# Reading a nanobody interface on a winged helix domain

The binder covers a patch of β-strands, adjoining loops and a little helix, where hydrophobic side chains lie among acidic ones. This surface belongs to a winged helix-turn-helix domain-containing protein from Bacteroidota, and the binder is a 113-residue nanobody (VHH).

Target sequence: MELEKLKTVASTITVILEEEGIMSLDELRDMVNLPEKDVLLALDWLHGKERVELLPAENIMLVFNLLAEQHFIQNSHM

Starting nanobody: DVQLVESGGGLVQPGGSLRLSCAASESGFSPYPIAWYRQGPGEQRELVAVIQGETNTYYADSVKGRFTISRDNAKNMVYLLMSNLRPEDTAVYYCNRNENGPWGQGTQVTVSS

Co-folded model of the target and the binder:
């Protein structure tokens, strides 16, 4: 996967996490609607940059956006 | 790693309430999610509730509507308010940032008549 495509998929993931809050990996994959390999590569890239966190919860994997605080600051200009 | 300490457990009647506390030794909660887990007799440890920030929460189906996770960033505290307790909620409760540890000693909650 090319770097530009990787960044696009990663940006899509980030936007979805900000809108939906906490999601399972399966829910995220369904909503992104891209090849599983591309989604997993983008999540790994984001995880390596400390932009997401993954937390196993019994039979599911929860995905968190660690940059949510930055996004709120950018959008909370009141 | 951040040291997390659980407290607030005890013996309570069915239908009763308890509030558990999770204290951090430093201001290490944000931006990470903090989760409560529990382990009942002969059971594997299971995730009960998660909080990230002030409002981003997750609850296991077995506790939805009965348990509330909350955070006080000024005190570096995370709370689990447990209401309408049932015997099956009997467990040692732990808080942690992830399931890899380190785990504290936990706090025992016993629901019995």
């Amino acid at each position: 996967m090319e770097l530009e495509k990787l960044k696009t998929v990663a940006s899509t993931i980030t936007v979805i996490l900000e809108e939906e809050g906490i999601m399972s990996l399966d829910e995220l994959r369904d909503m992104v609607n891209l090849p599983e390999k591309d989604v997993l590569l983008a999540l790994d890239w984001l995880h390596g940059k400390e932009r997401v966190e993954l937390l196993p919860a019994e039979n599911i994997m929860l995905v968190f956006n660690l940059l949510a605080e930055q996004h709120f600051i950018q959008n909370s200009h009141m | 790693d951040v040291q997390l300490v659980e407290s607030g457990g005890g013996l309570v009647q069915p239908g009763g309430s308890l509030r558990l506390s999770c204290a951090a030794s430093e201001s290490g909660f944000s931006p990470y999610p903090i989760a409560w887990y529990r382990q009942g007799p002969g059971e594997q440890r299971e995730l009960v509730a998660v909080i990230q920030g002030e409002t981003n929460t997750y609850y296991a189906d077995s506790v939805k509507g009965r348990f509330t996770i909350s955070r006080d960033n000024a005190k570096n505290m995370v709370y689990l308010l447990m209401s309408n307790l049932r015997p099956e909620d009997t467990a040692v409760y732990y808080c942690n940032r992830n399931e890899n540890g380190p785990w504290g000693q936990g706090t025992q909650v016993t629901v019995s008549s």

Residues are numbered sequentially along each chain, not by an antibody scheme. All structures and effects here come from computation, not experiment. Each trial mutates the nanobody and is compared with the current lead, initially the starting design.

## Trial 1

Pro31 in CDR1 rests against target Leu66. What does Pro31 to Arg do?

Result: The mutation is predicted to be neutral and is not kept. Arg31 forms salt bridges with target Glu50 and Glu69 and hydrogen-bonds to the Glu50 backbone. These gains may only offset the lost hydrophobic contact.

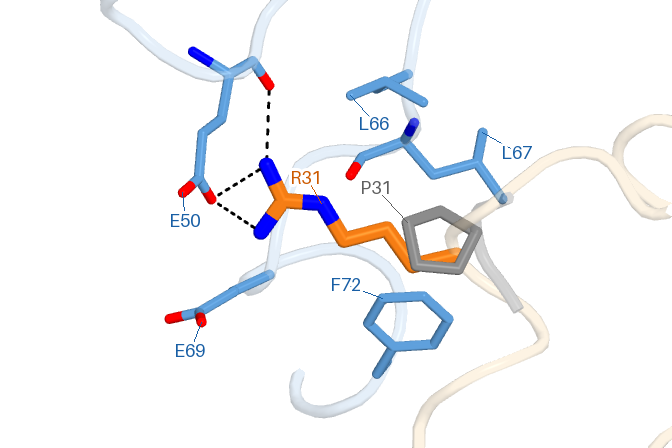
Pro31 to Arg near target Glu50, Leu66 and Glu69, with the old side chain gray, the new one orange and target residues blue. Only one of the repeated predictions is pictured each time, with dashes for its possible hydrogen bonds; only those that persist from model to model count as bonds in the text.

## Trial 2

Pro33 in CDR1 lies against target Glu53 and Phe64. How does Pro33 to Glu fare?

Result: It is predicted to weaken binding and is dropped. No reliable pose emerges, plausibly because the new carboxylate would face both a like charge and a nonpolar ring.

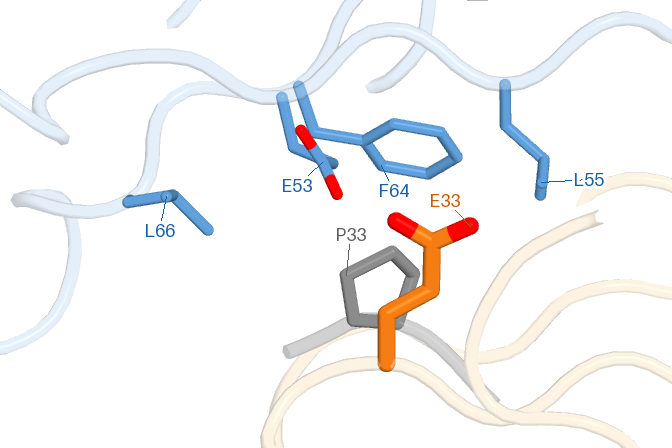
Pro33 to Glu, overlaid on the earlier pose, near target Glu53 and Phe64.

## Trial 3

Ser30 in CDR1 makes no consistent target contact. What follows from Ser30 to Ala?

Result: The change is predicted to be neutral, so serine stays. Ala30 only grazes target Ile73, suggesting a peripheral position. Elsewhere, binder Gln52 gains contact with target Glu69, while binder Tyr58 loses target Ile22.

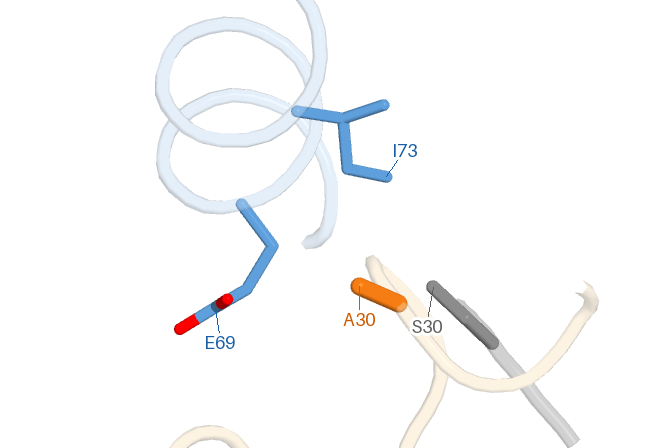
Ser30 to Ala near target Glu69 and Ile73.

## Trial 4

Tyr58 in CDR2 contacts target Ile22, Ile60 and Leu62. What is the effect of Tyr58 to Trp?

Result: This is predicted to strengthen binding and becomes the current lead. Trp58 keeps those partners and adds target Ala57, so the larger ring probably covers the hydrophobic cluster better. The pose shifts: binder Phe29 meets target Leu67, Ala68 and Glu69, binder Pro33 leaves target Glu53, and binder Val50 and Gln52 leave target Phe64.

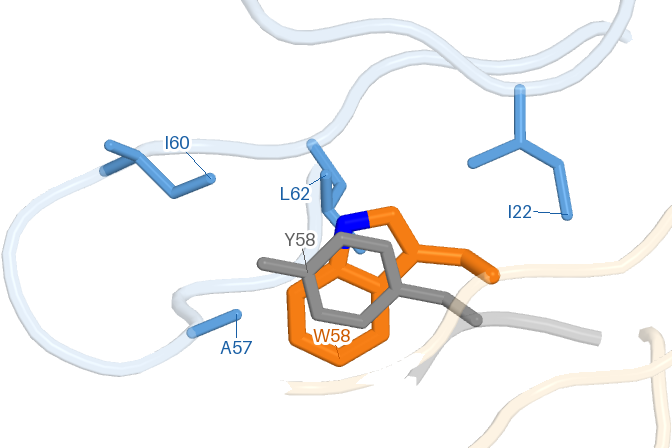
Tyr58 to Trp among target Ile22, Ala57, Ile60 and Leu62.

## Trial 5

Val50 in CDR2 now sits against target Ile22. How does Val50 to His compare?

Result: The mutation is predicted to be strongly deleterious and is discarded. The model finds no dependable pose; a bulkier, polar ring probably fits this nonpolar spot poorly.

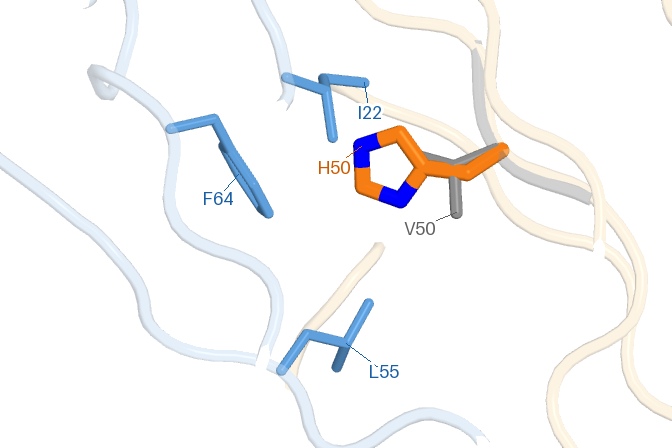
Val50 to His, overlaid on the earlier pose, near target Ile22, Leu55 and Phe64.

## Trial 6

Binder Ser30 has no stable partner, Asn56 in CDR2 touches target Gly21 and Ile22 and hydrogen-bonds to the Ile22 backbone, and Trp58 covers the hydrophobic cluster. What happens with Ser30 to Arg, Asn56 to Ser and Trp58 to Phe together?

Result: The set is predicted to weaken binding and is not retained. The pose is uncertain. Both CDR2 side chains shrink and may lose contact, but this trial cannot separate the mutations.

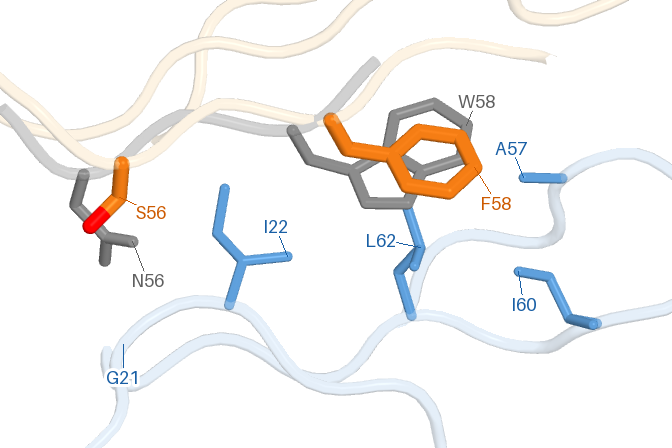
Trp58 to Phe and Asn56 to Ser near target Gly21, Ile22 and Leu62.

## Trial 7

Binder Trp58 lies on target Ile22, Ala57, Ile60 and Leu62. What does Trp58 to Ser do by itself?

Result: It is predicted to weaken binding sharply, so tryptophan stays. No convincing pose is found, presumably because a small hydroxyl side chain cannot replace a broad nonpolar surface.

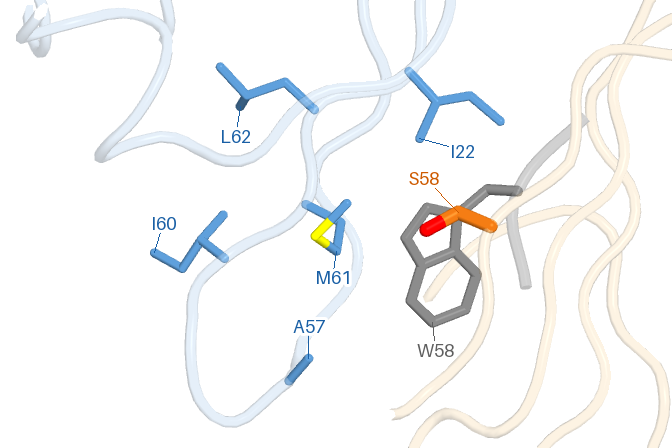
Trp58 to Ser near target Ile22, Ala57, Ile60 and Leu62.

## Trial 8

Ile34 in CDR1 has no regular target contact, binder Asn56 bonds to the target Ile22 backbone, and Glu99 in CDR3 brushes target Leu55 and Pro56. How do Ile34 to Leu, Asn56 to Asp and Glu99 to Arg fare together?

Result: The combination is predicted to be deleterious and is dropped, with no trustworthy pose. Aspartate lacks the amide's hydrogen-bond donor and brings negative charge to an acidic target, though the other mutations may also contribute.

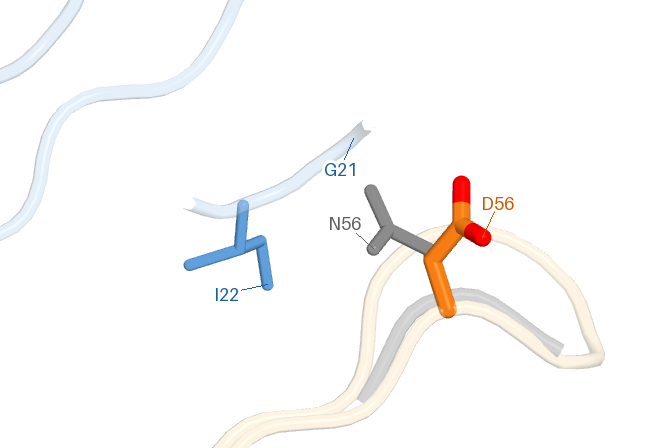
Asn56 to Asp, overlaid on the earlier pose, beside target Gly21 and Ile22.

## Trial 9

In CDR1, Phe29 contacts target Leu67, Ala68, Glu69 and Phe72. Binder Pro31 touches target Leu66 and shares a backbone hydrogen bond with Leu67, while binder Tyr32 meets target Glu53 and Leu66. What comes of Phe29 to Tyr, Pro31 to Thr and Tyr32 to His?

Result: Together they are predicted to be neutral and are not adopted. In a shifted pose, Tyr29 skims target Glu69, Thr31 contacts target Leu67 and His32 has no lasting partner. Binder Gln52 regains target Phe64, which may compensate.

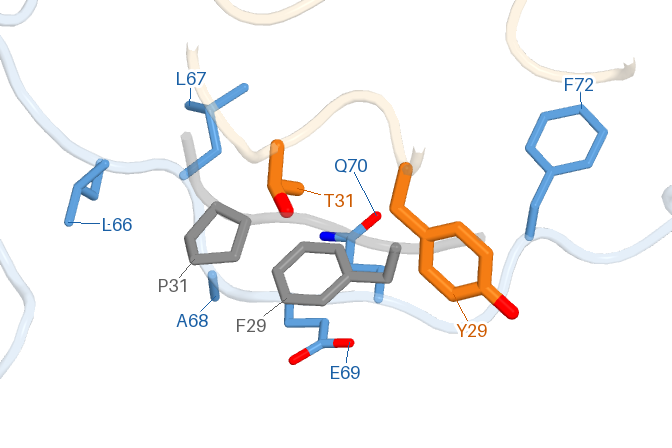
Phe29 to Tyr and Pro31 to Thr near target Leu66, Leu67, Glu69 and Phe72.

## Trial 10

Binder Asn56 lies against target Gly21 and Ile22, bonding to the latter's backbone. What does Asn56 to Ser do alone?

Result: Serine is predicted to weaken binding and is rejected. The pose is unresolved, but the shorter side chain may not reach this target loop. This mutation could by itself account for trial 6.

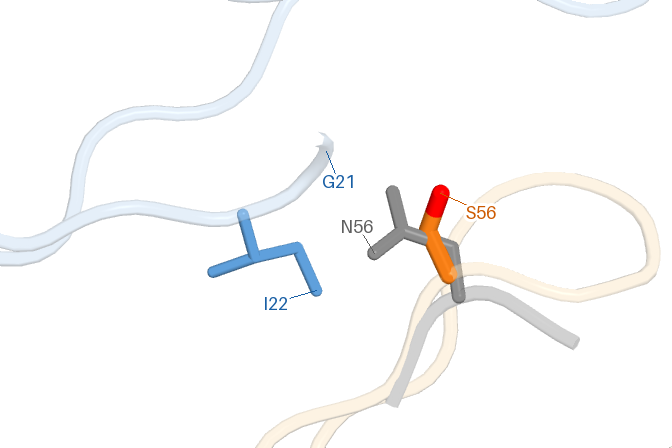
Asn56 to Ser beside target Gly21 and Ile22.

## Trial 11

Gly28 in CDR1 grazes target Phe72, Gln52 in CDR2 touches target Leu67 and hydrogen-bonds to the Asn65 backbone, and binder Trp58 covers the hydrophobic cluster. What follows from Gly28 to Thr, Gln52 to Asn and Trp58 to Ser?

Result: The set is predicted to be strongly deleterious, yields no reliable pose and is discarded. Ser58 alone carries a large predicted penalty, so little can be learned about the other two.

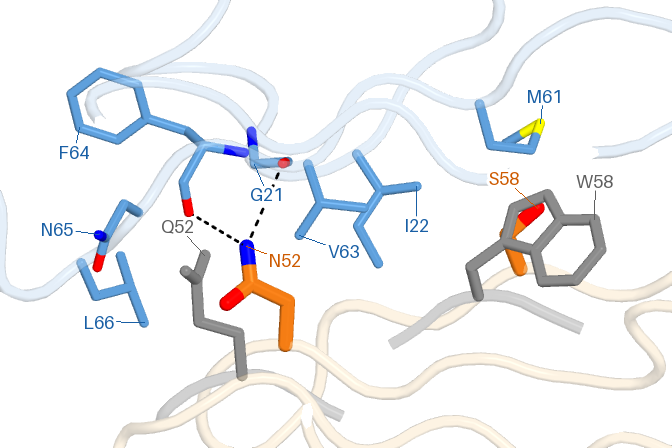
Gln52 to Asn and Trp58 to Ser near target Ile22, Phe64 and Asn65.

## Trial 12

Binder Asn56 still contacts target Gly21 and Ile22. How does Asn56 to Thr compare?

Result: Threonine is predicted to be deleterious, and asparagine remains. No clear pose emerges. Like serine, threonine probably lacks the reach of an amide side chain.

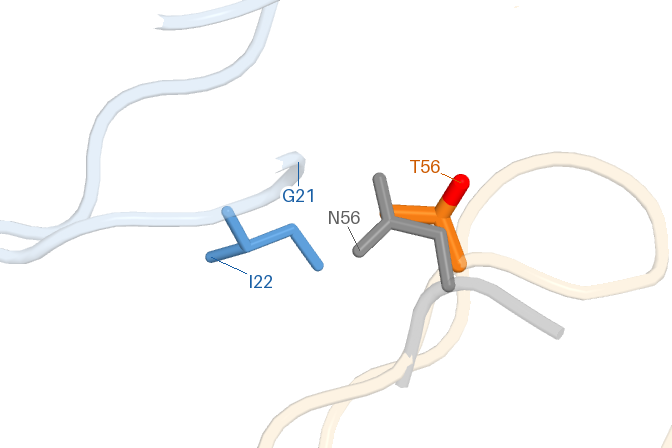
Asn56 to Thr beside target Gly21 and Ile22.

## Trial 13

Binder Pro33 now touches only target Phe64. What is the effect of Pro33 to Tyr?

Result: The mutation is predicted to be beneficial and joins Trp58 in the current lead. Tyr33 hydrogen-bonds to target Glu53 and lies against Glu53, Leu55, Phe64 and Leu66. A ring with a hydroxyl seems to suit this mixed surface, offering a donor where glutamate offered a like charge. The pose moves, and binder Phe29 leaves target Leu67, Ala68 and Glu69.

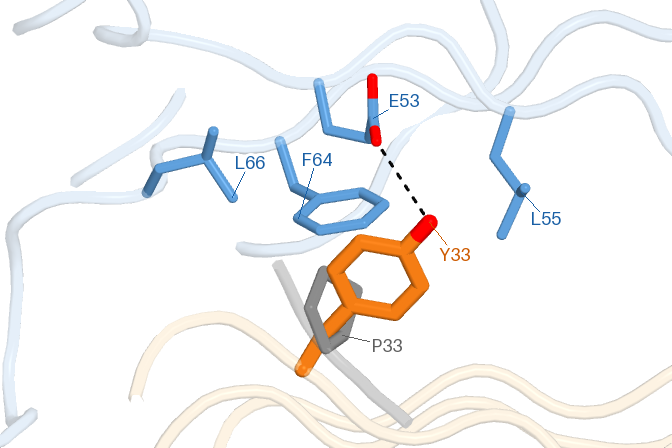
Pro33 to Tyr among target Glu53, Leu55, Phe64 and Leu66.

## Trial 14

In CDR2, Val50 contacts target Ile22, Gln52 contacts target Phe64, and Trp58 contacts target Ile22, Ala57 and Leu62. How do Val50 to Trp, Gln52 to Leu and Trp58 to Phe fare?

Result: They are predicted to weaken binding greatly and are dropped. No dependable pose is found. Crowding at position 50 would fit the histidine result, but no mutation here is tested alone.

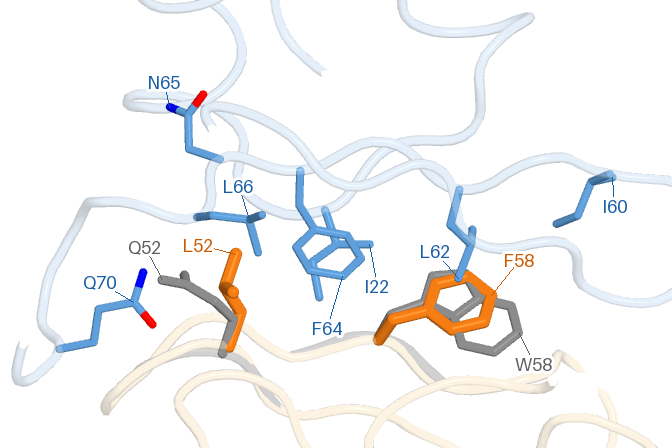
Gln52 to Leu and Trp58 to Phe, overlaid on the earlier pose, near target Ile22, Leu62 and Phe64.

## Trial 15

Binder Tyr32 now rests on target Gln70, with a backbone hydrogen bond to it. What does Tyr32 to His do?

Result: The swap is predicted to be neutral and is not kept. The pose shifts, and His32 bonds to the target Asn65 backbone and contacts Asn65, Leu66 and Glu69. Binder Gln52 gains target Ile22, while binder Asn56 loses its hydrogen bond. Gains and losses appear to balance.

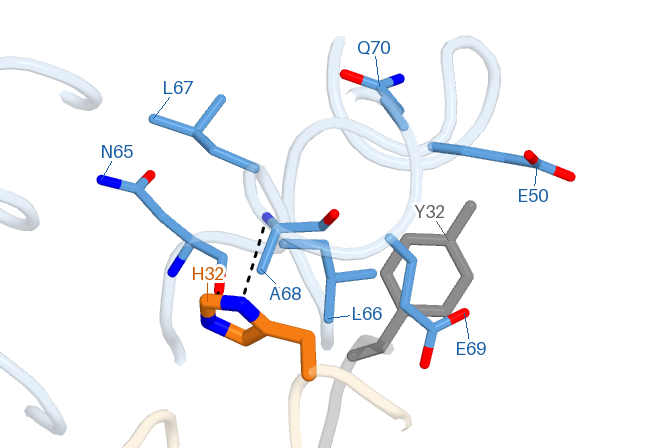
Tyr32 to His near target Asn65, Leu66, Glu69 and Gln70.

## Trial 16

Binder Trp58 contacts target Ile22, Ala57 and Leu62. With Tyr33 in place, what does Trp58 to Ser do?

Result: It is again predicted to be strongly deleterious and is rejected. The pose is unreliable, suggesting that Tyr33 cannot make up for an uncovered hydrophobic cluster.

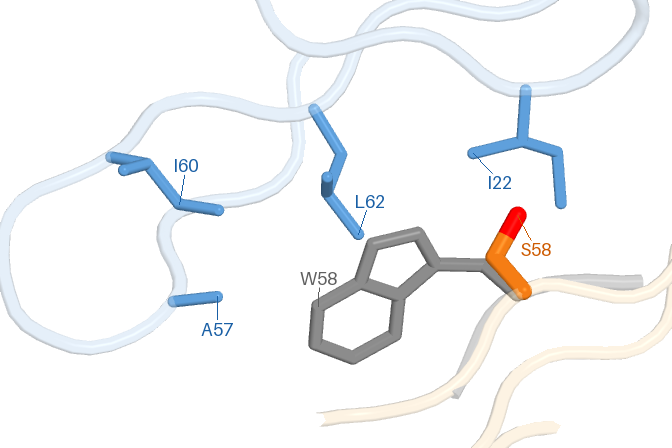
Trp58 to Ser, overlaid on the earlier pose, near target Ile22, Ala57 and Leu62.

## Trial 17

Binder Tyr32 contacts target Gln70, binder Asn56 touches target Gly21 and bonds to Ile22, and Thr57 in CDR2 brushes target Ile22. What comes of Tyr32 to Phe, Asn56 to Gln and Thr57 to Ile?

Result: The trio is predicted to strengthen binding and enters the current lead. Phe32 only grazes target Gln70, and Ile57 only grazes Ile22. Gln56 keeps target Gly21 and Ile22 without the hydrogen bond, so reach may matter more than that bond. Binder Gln52 gains contact with target Leu67 and a bond to its backbone, which may help, but no single mutation can be credited.

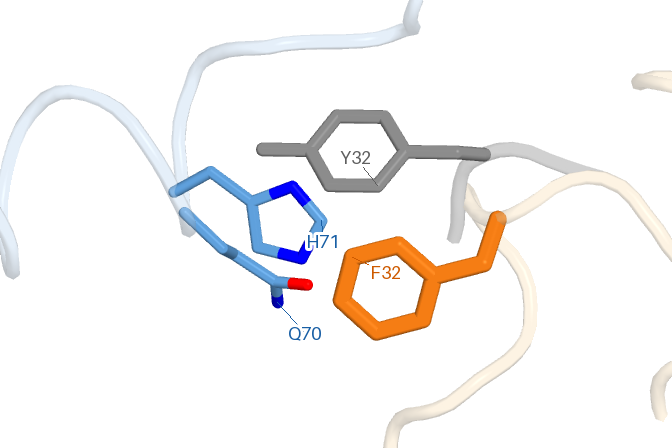
Tyr32 to Phe, with the old binder overlaid on the new pose, near target Gln70 and His71.

## Trial 18

Binder Tyr33 bonds to target Glu53 and contacts Phe64 and Leu66, binder Ile34 has no stable partner, and binder Trp58 covers the hydrophobic cluster. What happens with Tyr33 to Ile, Ile34 to Met and Trp58 to Ser?

Result: The set is predicted to weaken binding severely and is discarded, with no credible pose. Ser58 probably suffices to explain this, although isoleucine also removes the hydroxyl that bonds to target Glu53.

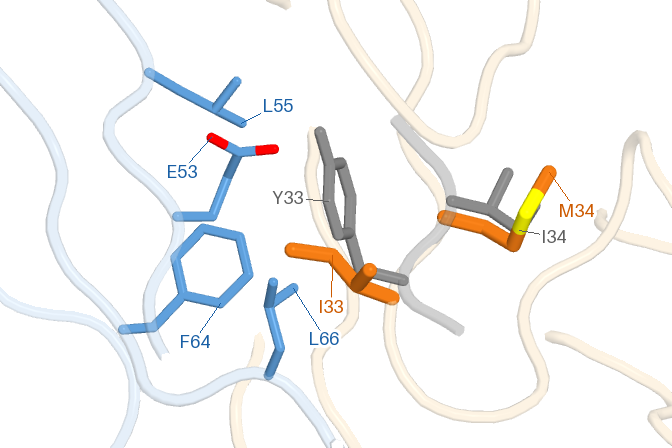
Tyr33 to Ile and Ile34 to Met, overlaid on the earlier pose, near target Glu53, Phe64 and Leu66.

## Trial 19

Binder Phe29 and CDR3 residue Gly101 make no consistent target contact, while binder Pro31 skims target Leu67 and Gln70. How do Phe29 to Gln, Pro31 to Arg and Gly101 to Glu fare?

Result: The mutations are predicted to be neutral and are not carried forward. Gln29 and Glu101 find no lasting partner, and Arg31 only brushes target Leu67 and Ala68, so all appear peripheral.

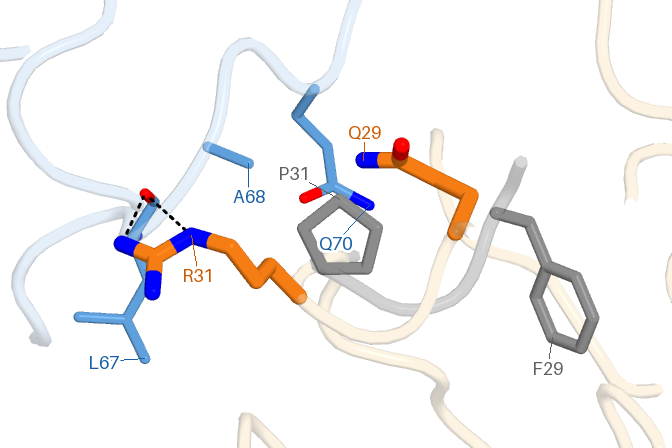
Pro31 to Arg and Phe29 to Gln near target Leu67, Ala68 and Gln70.

## What the target wants from a binder

The best design comes from trial 17 and carries Phe32, Tyr33, Gln56, Ile57 and Trp58. It is predicted to bind far more strongly than the start, with moderate confidence in the modelled interface.

Final nanobody: DVQLVESGGGLVQPGGSLRLSCAASESGFSPFYIAWYRQGPGEQRELVAVIQGETQIWYADSVKGRFTISRDNAKNMVYLLMSNLRPEDTAVYYCNRNENGPWGQGTQVTVSS

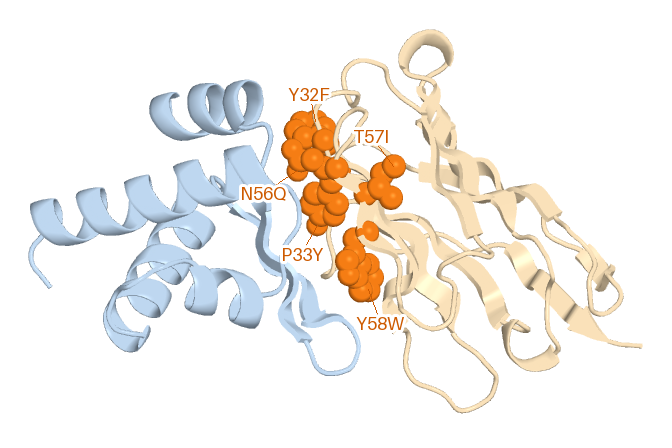
The final complex, with the target pale blue, the binder pale orange and side chains that differ from the start as orange spheres.

The predictions favor two aromatic anchors on the binder: tryptophan at 58 over target Ile22, Ala57 and Leu62, and tyrosine at 33 against target Phe64 and Leu66, bonding to Glu53. They also favor small, nonpolar Val50 against target Ile22 and a neutral amide at binder position 56, reaching target Gly21 and Ile22.

Binder Gln52 bonds to the backbone of target Asn65 and Leu67, and framework Leu47 covers target Leu55 and Ala57, though neither is mutated alone. Binder Glu46 and Glu99 remain near the like charges of target Glu58 and Glu53, respectively, at unknown cost.

Binder positions 29 to 32 appear tolerant, and added salt bridges there bring no predicted gain. The predictions argue against serine at 58, glutamate at 33, a bulky ring at 50 and short hydroxyl side chains at 56.